Shaping an antibody interface against a GNAT family acetyltransferase

A leucine in a loop near the N terminus of this GNAT family acetyltransferase from Enterococcaceae lies where the antibody's heavy and light chains meet, and both pack against it. The binder is an Fv, and numbering runs sequentially along each chain shown. Nothing here has been measured, as the structures and all effects on binding are a model's predictions.

Target: MYTLHTNDTLSLVYKDALDIRKQVFIIEQQVPSEREIDTDEKQAVHFVLYNEQQIPVATVRLLASNDNTMKVQRMAVIKDARRKGYGKILIREIESYVKETKYQKISLGAQVSACDFYRHLGYQEKGDFFWDAGIKHITMTKFIY

Starting Fv: VH: DVQLQESGPSLVKPSQTLSLTCSVTGDSDDDYIWSWIRKFPGNRLEYMGYVFIAGITDYNPSLKSRISITRDTSKNQYYLDLNSVTTEDTATYYCANSFYVYWGQGTLVTVSA VL: DIVLTQSPATLSVTPGNSVSLSCRASQSKSKEYHWYQQKSHESPRLLIKYIRRTESGIPSRFSGSGSGTDFTLSINSVETEDFGMYFCQQNTDSQVTFGGGTKLEIK

This is the structural model for those sequences.
Amino acid sequence: MYTLHTNDTLSLVYKDALDIRKQVFIIEQQVPSEREIDTDEKQAVHFVLYNEQQIPVATVRLLASNDNTMKVQRMAVIKDARRKGYGKILIREIESYVKETKYQKISLGAQVSACDFYRHLGYQEKGDFFWDAGIKHITMTKFIY
Amino acid sequence: DVQLQESGPSLVKPSQTLSLTCSVTGDSDDDYIWSWIRKFPGNRLEYMGYVFIAGITDYNPSLKSRISITRDTSKNQYYLDLNSVTTEDTATYYCANSFYVYWGQGTLVTVSA
Amino acid sequence: DIVLTQSPATLSVTPGNSVSLSCRASQSKSKEYHWYQQKSHESPRLLIKYIRRTESGIPSRFSGSGSGTDFTLSINSVETEDFGMYFCQQNTDSQVTFGGGTKLEIK
């Protein structure tokens, strides 16, 4: 299995990312399409994990928030591929990517149900809960050395 | 199934604006991204640009001063406007969905005095 | 800018024989090379993505190969439905370019 990434919205890697996000967020979680696909698409780096059959199974995007922080957004694993460690693999890939940049911190808005997953990867909760698309979230951060 | 159909004039005079409509019918898995591509005489293909539901556009730099791609989601229609055409803009124009995976049948536009 | 040169421009083949279509890139910068088929009076159809990955629903007689600047589309045992135009395509640095095409025709 392998990961590809792109900052090019003309790339088929980006199409694969959007297909996963449509399955997970728009169809399964019923997030409105106008909210899921936003003005930050061209500014983000999009990552897609492909399994041994070269099927796109997980995605995440990475967006600069300020001079030292990158935000992890749109983390999704297709339903049939869950509980196979693919989310962990993808988070490790983005951490390696960020390590090669000037950015020192990763931040994300975790759904409350995913907090344990990120905590086991070394992320720490910050601040208060908030609502996003009808789902309860909390900010989680990790410093990248 | 998704069906894409281009419509508009088949003949445009030089210096005018070429305006085309892409109508989408059926179930669309990709209502979000609409592209235009053209095929010149001699079979050369050229990516023109796209429009996203969030208002994002991307245009081929060679066309950026002349092109506008817009949408009307209430009609499920997407539009191409190409300003100040010349005979070199004579081509078959295609709308496409899903980043060039699903294409319309194409419409020939001739630019001639 | 990356120029894609396809050869031959026209390839005549008897159905049942196998063929290879060539695409050469002017530079080795792109990470994405794809192949499209366009039959007479039809729209283009994606055949092969990422050099060698067959798109869903495409017959197994189609395959892709290559590396660096040299890429090949192979068709084993050409069928009458396979005649038409074949285009290679690449994207890099937010630019999409297509090759000039190879016409596959009956011998």
């Amino acid at each position: 299995m392998y990961t590809l990434h792109t900052n090019d919205t003309l790339s088929l890697v980006y199409k694969d990312a959007l297909d996963i996000r449509k399955q997970v967020f728009i169809i399964e979680q019923q997030v409105p399409s106008e909210r899921e696909i936003d003005t930050d698409e061209k500014q983000a780096v999009h990552f897609v994990l492909y399994n041994e059959q070269q099927i796109p199974v997980a995605t995440v995007r990475l967006l600069a928030s300020n001079d030292n922080t990158m935000k992890v957004q749109r983390m999704a694993v297709i339903k049939d591929a869950r509980r196979k460690g693919y989310g962990k693999i993808l988070i490790r890939e983005i951490e390696s990517y960020v390590k090669e940049t000037k950015y020192q911190k990763i931040s994300l808005g975790a759904q409350v149900s995913a907090c344990d997953f990120y905590r086991h990867l070394g992320y720490q909760e910050k601040g208060d809960f908030f609502w996003d698309a009808g789902i309860k979230h909390i900010t989680m951060t990790k410093f990248i050395y | 199934d998704v069906q894409l159909q281009e419509s508009g004039p088949s003949l445009v005079k030089p210096s005018q604006t070429l305006s085309l409509t892409c109508s989408v019918t059926g179930d669309s898995d990709d209502d979000y991204i609409w592209s235009w591509i053209r095929k010149f005489p001699g079979n050369r293909l050229e990516y023109m640009g796209y429009v996203f539901i969030a208002g994002i556009t991307d245009y081929n730099p060679s066309l950026k001063s002349r092109i506008s791609i817009t949408r009307d989601t209430s009609k499920n229609q997407y539009y191409l406007d190409l300003n100040s055409v010349t005979t070199e803009d004579t081509a078959t124009y295609y709308c496409a969905n899903s980043f060039y995976v699903y294409w319309g049948q194409g419409t020939l536009v001739t630019v001639s005095a | 800018d990356i120029v894609l040169t396809q050869s031959p421009a026209t390839l005549s083949v008897t159905p049942g024989n196998s063929v290879s279509l060539s695409c050469r890139a002017s530079q080795s910068k792109s990470k994405e090379y794809h192949w499209y088929q366009q039959k007479s009076h039809e729209s283009p159809r994606l055949l092969i993505k990422y050099i060698r990955r067959t798109e869903s629903g495409i017959p197994s007689r189609f395959s892709g190969s290559g590396s660096g600047t040299d890429f090949t589309l192979s068709i084993n045992s050409v069928e009458t439905e396979d005649f038409g135009m074949y285009f290679c395509q690449q994207n890099t640095d937010s630019q999409v370019t297509f090759g000039g095409g190879t016409k596959l025709e009956i011998k």

That leucine is target Leu10, and it rests against heavy Tyr47, heavy Tyr50 and light Val96. The light chain covers much of the surrounding stretch, from target Asp8 to Val13, while the heavy chain reaches across a largely helical surface from target Tyr14 to Lys42. Each mutant is made from, and compared with, the best design so far, called the template.

Heavy I53F is predicted to destabilize the complex severely. In the template, this CDR-H2 isoleucine lies against target Glu34 and Ile37. The mutant cannot be placed on the target with confidence, so its contacts are unknown, but a rigid ring may be too large for a spot that suits a compact, branched side chain.

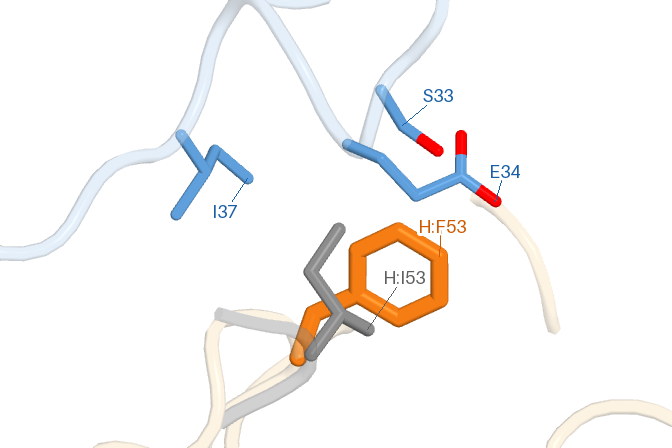
Heavy I53F beside target Ser33, Glu34 and Ile37, with the old side chain gray, the new one orange and target residues blue. In every panel, a dashed line is a polar contact in that particular model; some don't hold up in repeat predictions, and the text doesn't count them.

Light N91Y also brings a large predicted destabilization. This CDR-L3 asparagine only grazes target Asp8, Leu10 and Ser11, and the tyrosine mutant yields no reliable structure of the complex. Crowding is a plausible cause, since sparse contact need not mean room for a ring.

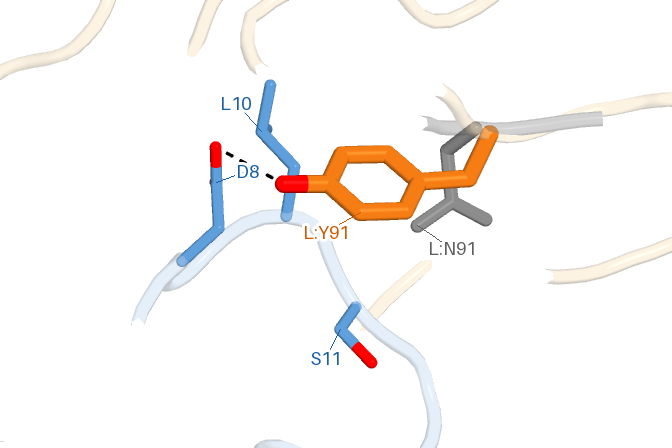
Light N91Y with target Asp8, Leu10 and Ser11.

With heavy F99M, the complex is predicted to be far less stable. The CDR-H3 phenylalanine nestles among target Leu12, Tyr14, Lys15 and Leu18. Methionine is also hydrophobic, but gives no dependable binding arrangement, which suggests that this patch needs the broad, rigid face of a ring.

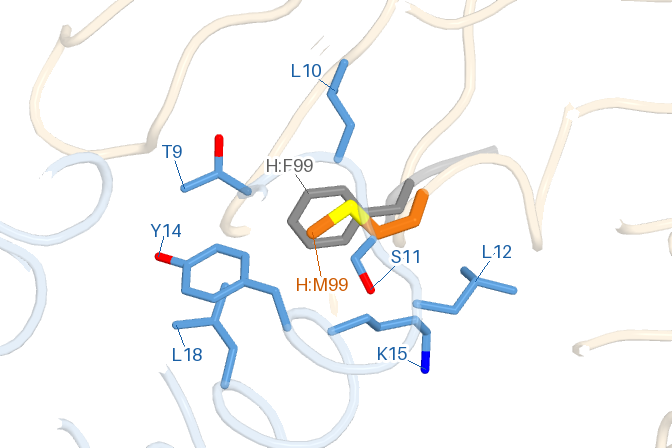
Heavy F99M among target Leu10, Leu12, Tyr14, Lys15 and Leu18.

Light S94N is predicted to stabilize the complex, and this mutant becomes the template. The CDR-L3 serine hydrogen-bonds to target Asp8 through both backbone and side chain. Asparagine keeps the backbone bond, packs against Asp8 and adds hydrogen bonds to target Thr9, including its backbone. Nearby, light Asn91 gains a hydrogen bond to target Asp8. The longer amide, both donor and acceptor, probably reaches more of this polar loop.

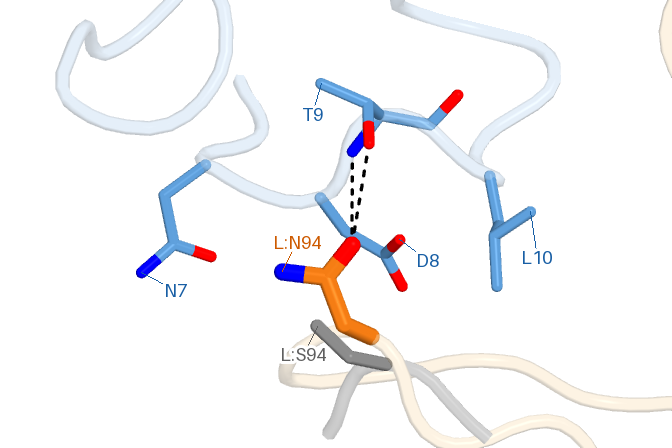
Light S94N along target Asn7, Asp8, Thr9 and Leu10.

Light Y50W leaves predicted stability about the same, so tyrosine stays. This CDR-L2 residue covers target Leu12 and Val13 and hydrogen-bonds to the Val13 backbone. Tryptophan keeps the packing without the bond, a hint that the packing matters more.

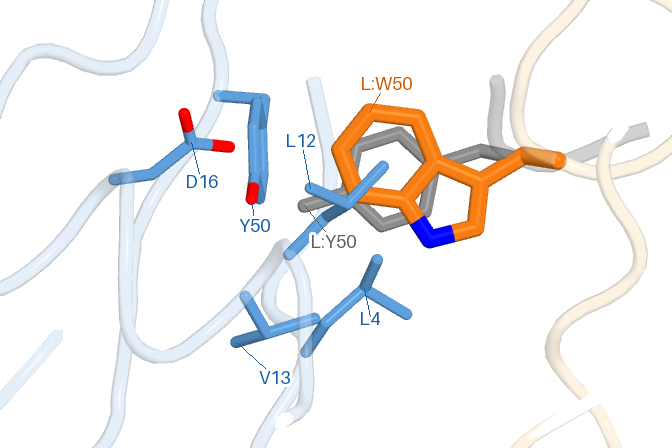
Light Y50W near target Leu4, Leu12, Val13 and Asp16.

The model predicts that light T92G destabilizes the complex. The CDR-L3 threonine hardly meets target Asp8, and glycine makes no lasting contact. However, light Asn91 and the backbone of light Asn94 lose their hydrogen bonds to Asp8. New contacts, from light Asn91 to the target Leu10 backbone and from light Arg53 to target Tyr2, apparently fail to compensate. Glycine may loosen the loop that positions its neighbors.

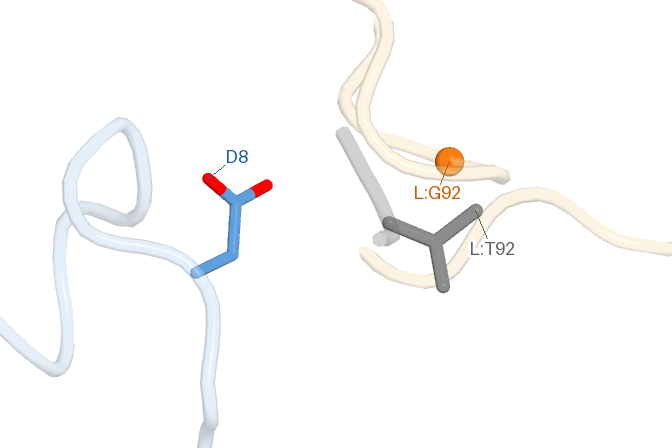
Light T92G beside target Asp8.

Light R53K has little predicted effect and is not kept. The CDR-L2 arginine leans on target Gln54, which lysine only brushes, so this peripheral contact seems to contribute little.

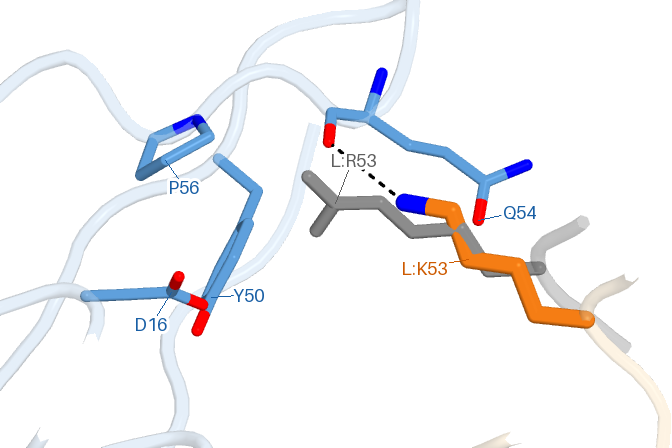
Light R53K with target Asp16, Tyr50, Gln54 and Pro56.

For light D93N, the prediction is again essentially unchanged. The CDR-L3 aspartate skims target Asn7 and Asp8, while asparagine forms a hydrogen bond to Asp8 through its backbone. Removing a negative charge beside an acidic residue looks helpful, and the contacts do not explain the lack of benefit. The template keeps aspartate.

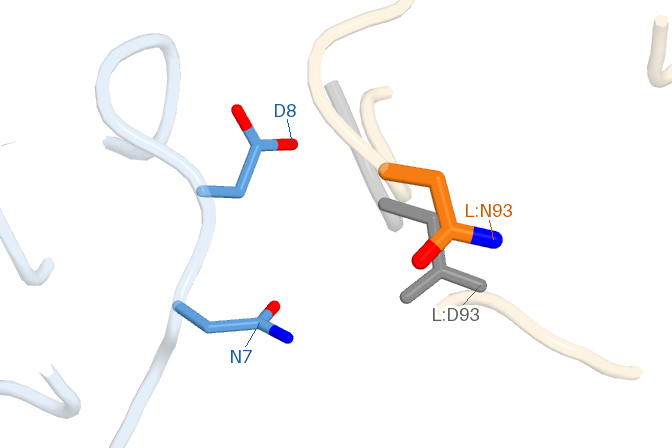
Light D93N next to target Asn7 and Asp8.

Heavy S98N is predicted neither to stabilize nor to destabilize the complex appreciably, and is dropped. Serine at this CDR-H3 position makes glancing contact with target Lys15, and asparagine does the same with target Leu10. Neither appears engaged enough to matter.

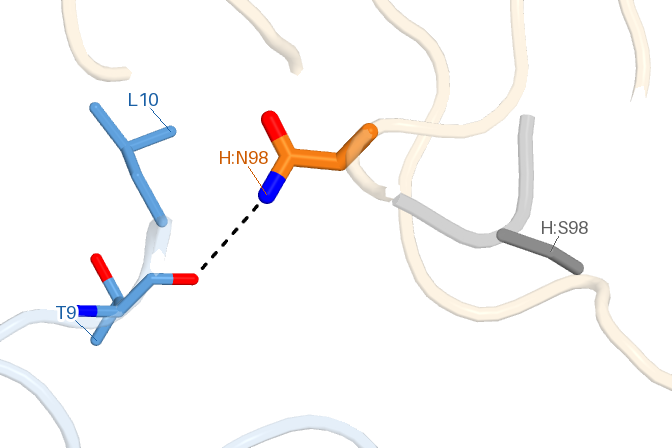
Heavy S98N near target Thr9 and Leu10, with the old binder laid onto the new pose.

Heavy I33L likewise comes out about even in predicted stability. The CDR-H1 isoleucine sits at the fringe of target Thr9 and Tyr14, and leucine at the fringe of Thr9 and Leu10. Moving the side chain's branch point creates no firm packing, and the template stands.

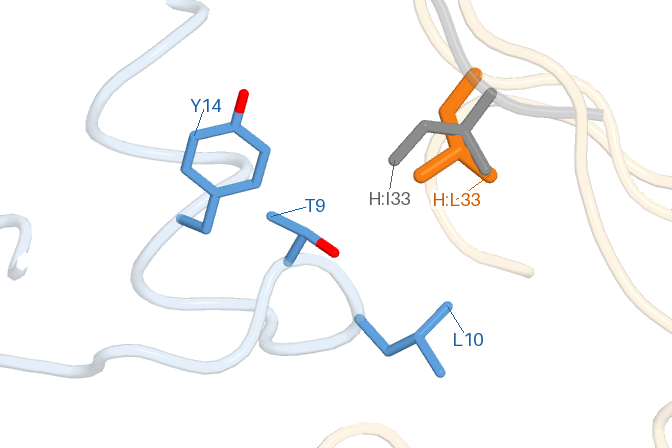
Heavy I33L with target Thr9, Leu10 and Tyr14.

Light D93L is predicted to destabilize the complex. Leucine, like aspartate, scarcely reaches target Asn7 and Asp8, but light Asn91 trades its hydrogen bond to target Asp8 for one to the Leu10 backbone, as it does with light T92G. Since asparagine is tolerated at light position 93, lost charge is an unlikely cause. A polar residue here may help hold CDR-L3 in shape.

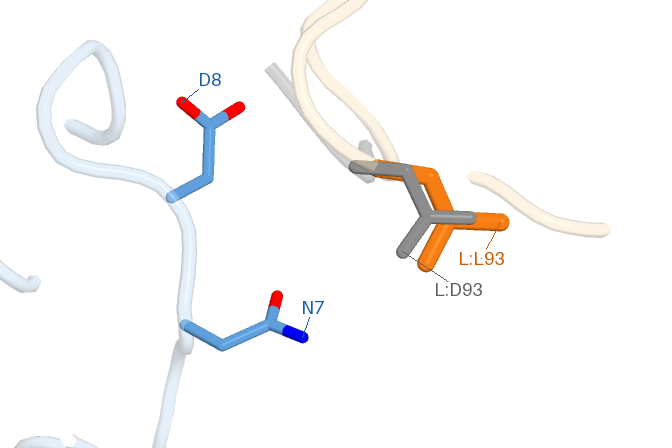
Light D93L next to target Asn7 and Asp8.

Light Y50F is predicted to stabilize the complex greatly, and joins light S94N in the template. Phenylalanine still covers target Leu12 and Val13 but has no hydroxyl to bond with the Val13 backbone. Across the interface, heavy Asp31 gains packing and a salt bridge with target Lys22, while heavy Phe52 loses contact with target Tyr14 and Glu41. Perhaps burying the hydroxyl costs more than its bond repays, and tryptophan's bulk offsets the benefit of removing it. The contacts alone do not explain so large a gain.

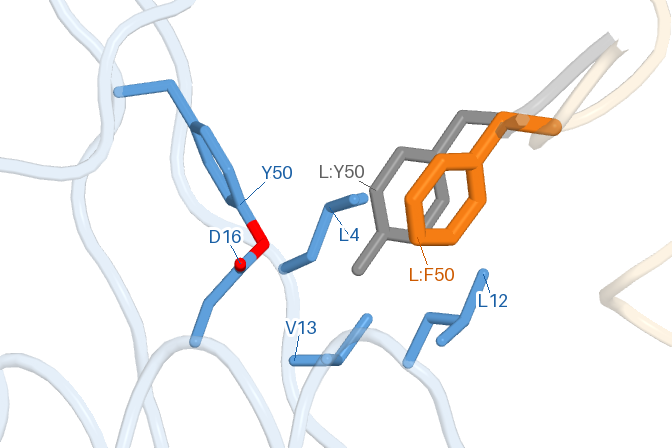
Light Y50F near target Leu4, Leu12, Val13 and Asp16.

Predicted stability hardly moves with light Q95L, which is not carried forward. The CDR-L3 glutamine lightly touches target Asp8 and Leu10, and leucine remains only at the edge of Leu10. A distant hydrogen bond forms from the heavy Asp29 backbone to target Lys22, without evident benefit.

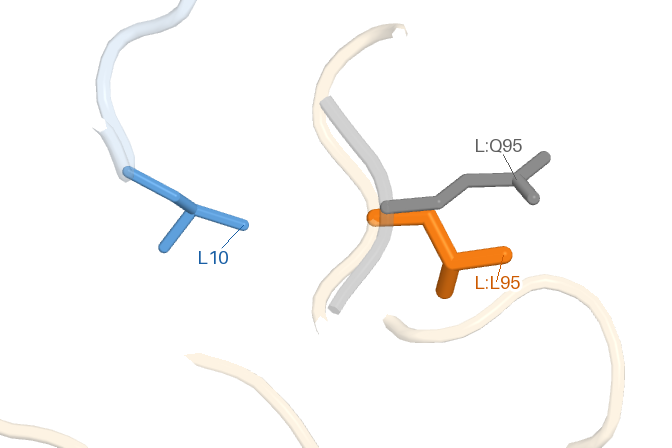
Light Q95L beside target Leu10.

Heavy D31N is predicted to be roughly neutral, leaving the template as it is. The CDR-H1 aspartate packs against target Lys22 and forms a salt bridge with it, whereas asparagine has no persistent contact. Meanwhile, heavy Tyr32 settles against target Lys22 and heavy Phe52 regains target Tyr14. Either these contacts compensate or the salt bridge is worth little, as is common on protein surfaces.

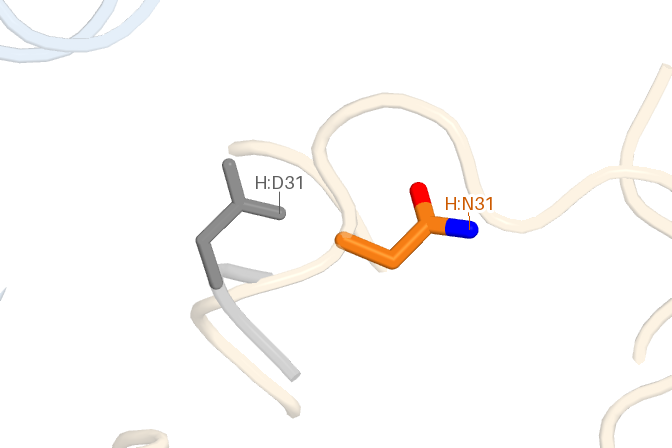
Heavy D31N, with the old binder laid onto the new pose and no target residue close enough to be drawn.

Heavy D31F stabilizes the complex in the prediction and enters the template. In place of the salt bridge to target Lys22, the ring packs against target Leu18, Arg21, Lys22, Ile26, Glu36 and Ile37. Its neighbor, heavy Tyr32, gains packing with target Lys15 and Leu18 and a hydrogen bond to target Asp19. Long charged side chains have nonpolar stems, and here they seem to join the aliphatic residues in a hydrophobic patch that neither aspartate nor asparagine can fill.

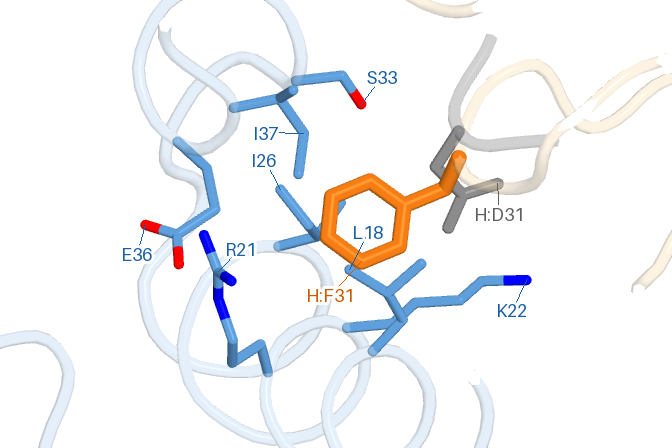
Heavy D31F among target Leu18, Arg21, Lys22, Ile26, Glu36 and Ile37.

Light F50D is predicted to destabilize the complex, so phenylalanine stays. Where the ring covers target Leu12 and Val13, aspartate only just reaches Leu12. Heavy Phe31 also loses target Arg21 and Glu36, and heavy Tyr32 loses target Lys15. Added contacts from heavy Asp58, light Glu32 and light Thr92, to target Lys42, Leu12 and Asp8 respectively, do not appear to make up the difference. A short, charged side chain is probably a poor partner for this nonpolar surface.

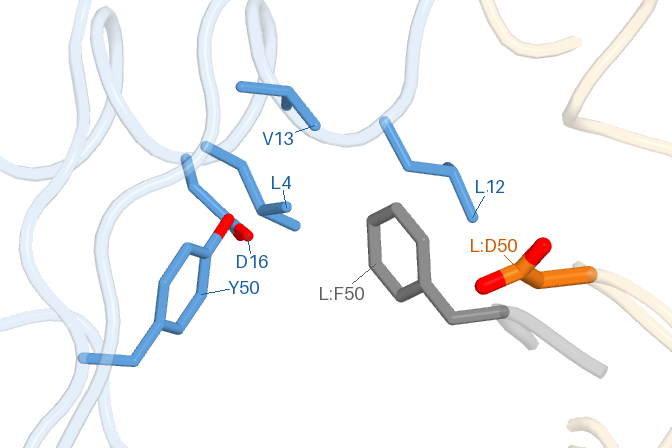
Light F50D near target Leu4, Leu12, Val13 and Asp16.

The best design overall carries light S94N, light Y50F and heavy D31F. Its complex is predicted to be far more stable than the starting one, and its interface is modelled with confidence.

Final Fv: VH: DVQLQESGPSLVKPSQTLSLTCSVTGDSDDFYIWSWIRKFPGNRLEYMGYVFIAGITDYNPSLKSRISITRDTSKNQYYLDLNSVTTEDTATYYCANSFYVYWGQGTLVTVSA VL: DIVLTQSPATLSVTPGNSVSLSCRASQSKSKEYHWYQQKSHESPRLLIKFIRRTESGIPSRFSGSGSGTDFTLSINSVETEDFGMYFCQQNTDNQVTFGGGTKLEIK

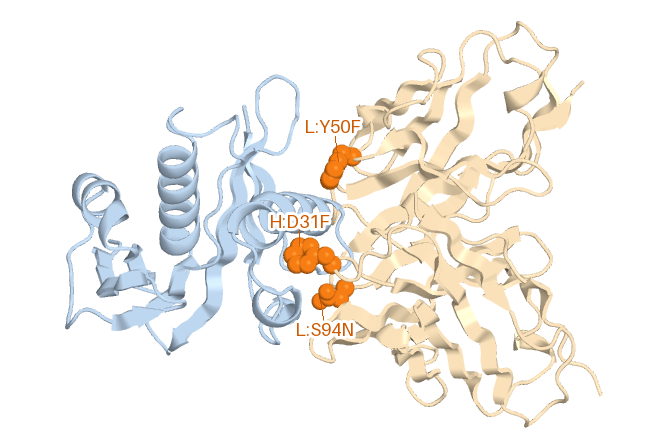
The whole final complex, with the target pale blue, the binder pale orange and the side chains that differ from the start as orange spheres.

Against this target, the predictions favor phenylalanine on the nonpolar patches: heavy Phe99 among target Leu12, Tyr14 and Leu18, light Phe50 over target Leu12 and Val13, and heavy Phe31 among target Leu18, Ile26 and Ile37. They favor a compact aliphatic residue, heavy Ile53, against target Glu34 and Ile37, and small amides, light Asn91 and Asn94, along the loop holding target Asp8 and Thr9. The packing of heavy Tyr47, heavy Tyr50 and light Val96 around target Leu10 is present at both start and finish, as are salt bridges from heavy Asp29 and Asp58 to target Lys22 and Lys42, though no mutant tests these positions.

The predictions argue against bulky rings at heavy 53 and light 91, methionine at heavy 99 and a negative charge at light 50. They also disfavor glycine at light 92 and leucine at light 93, positions that hardly meet the target but appear to support the hydrogen bonds of their neighbors.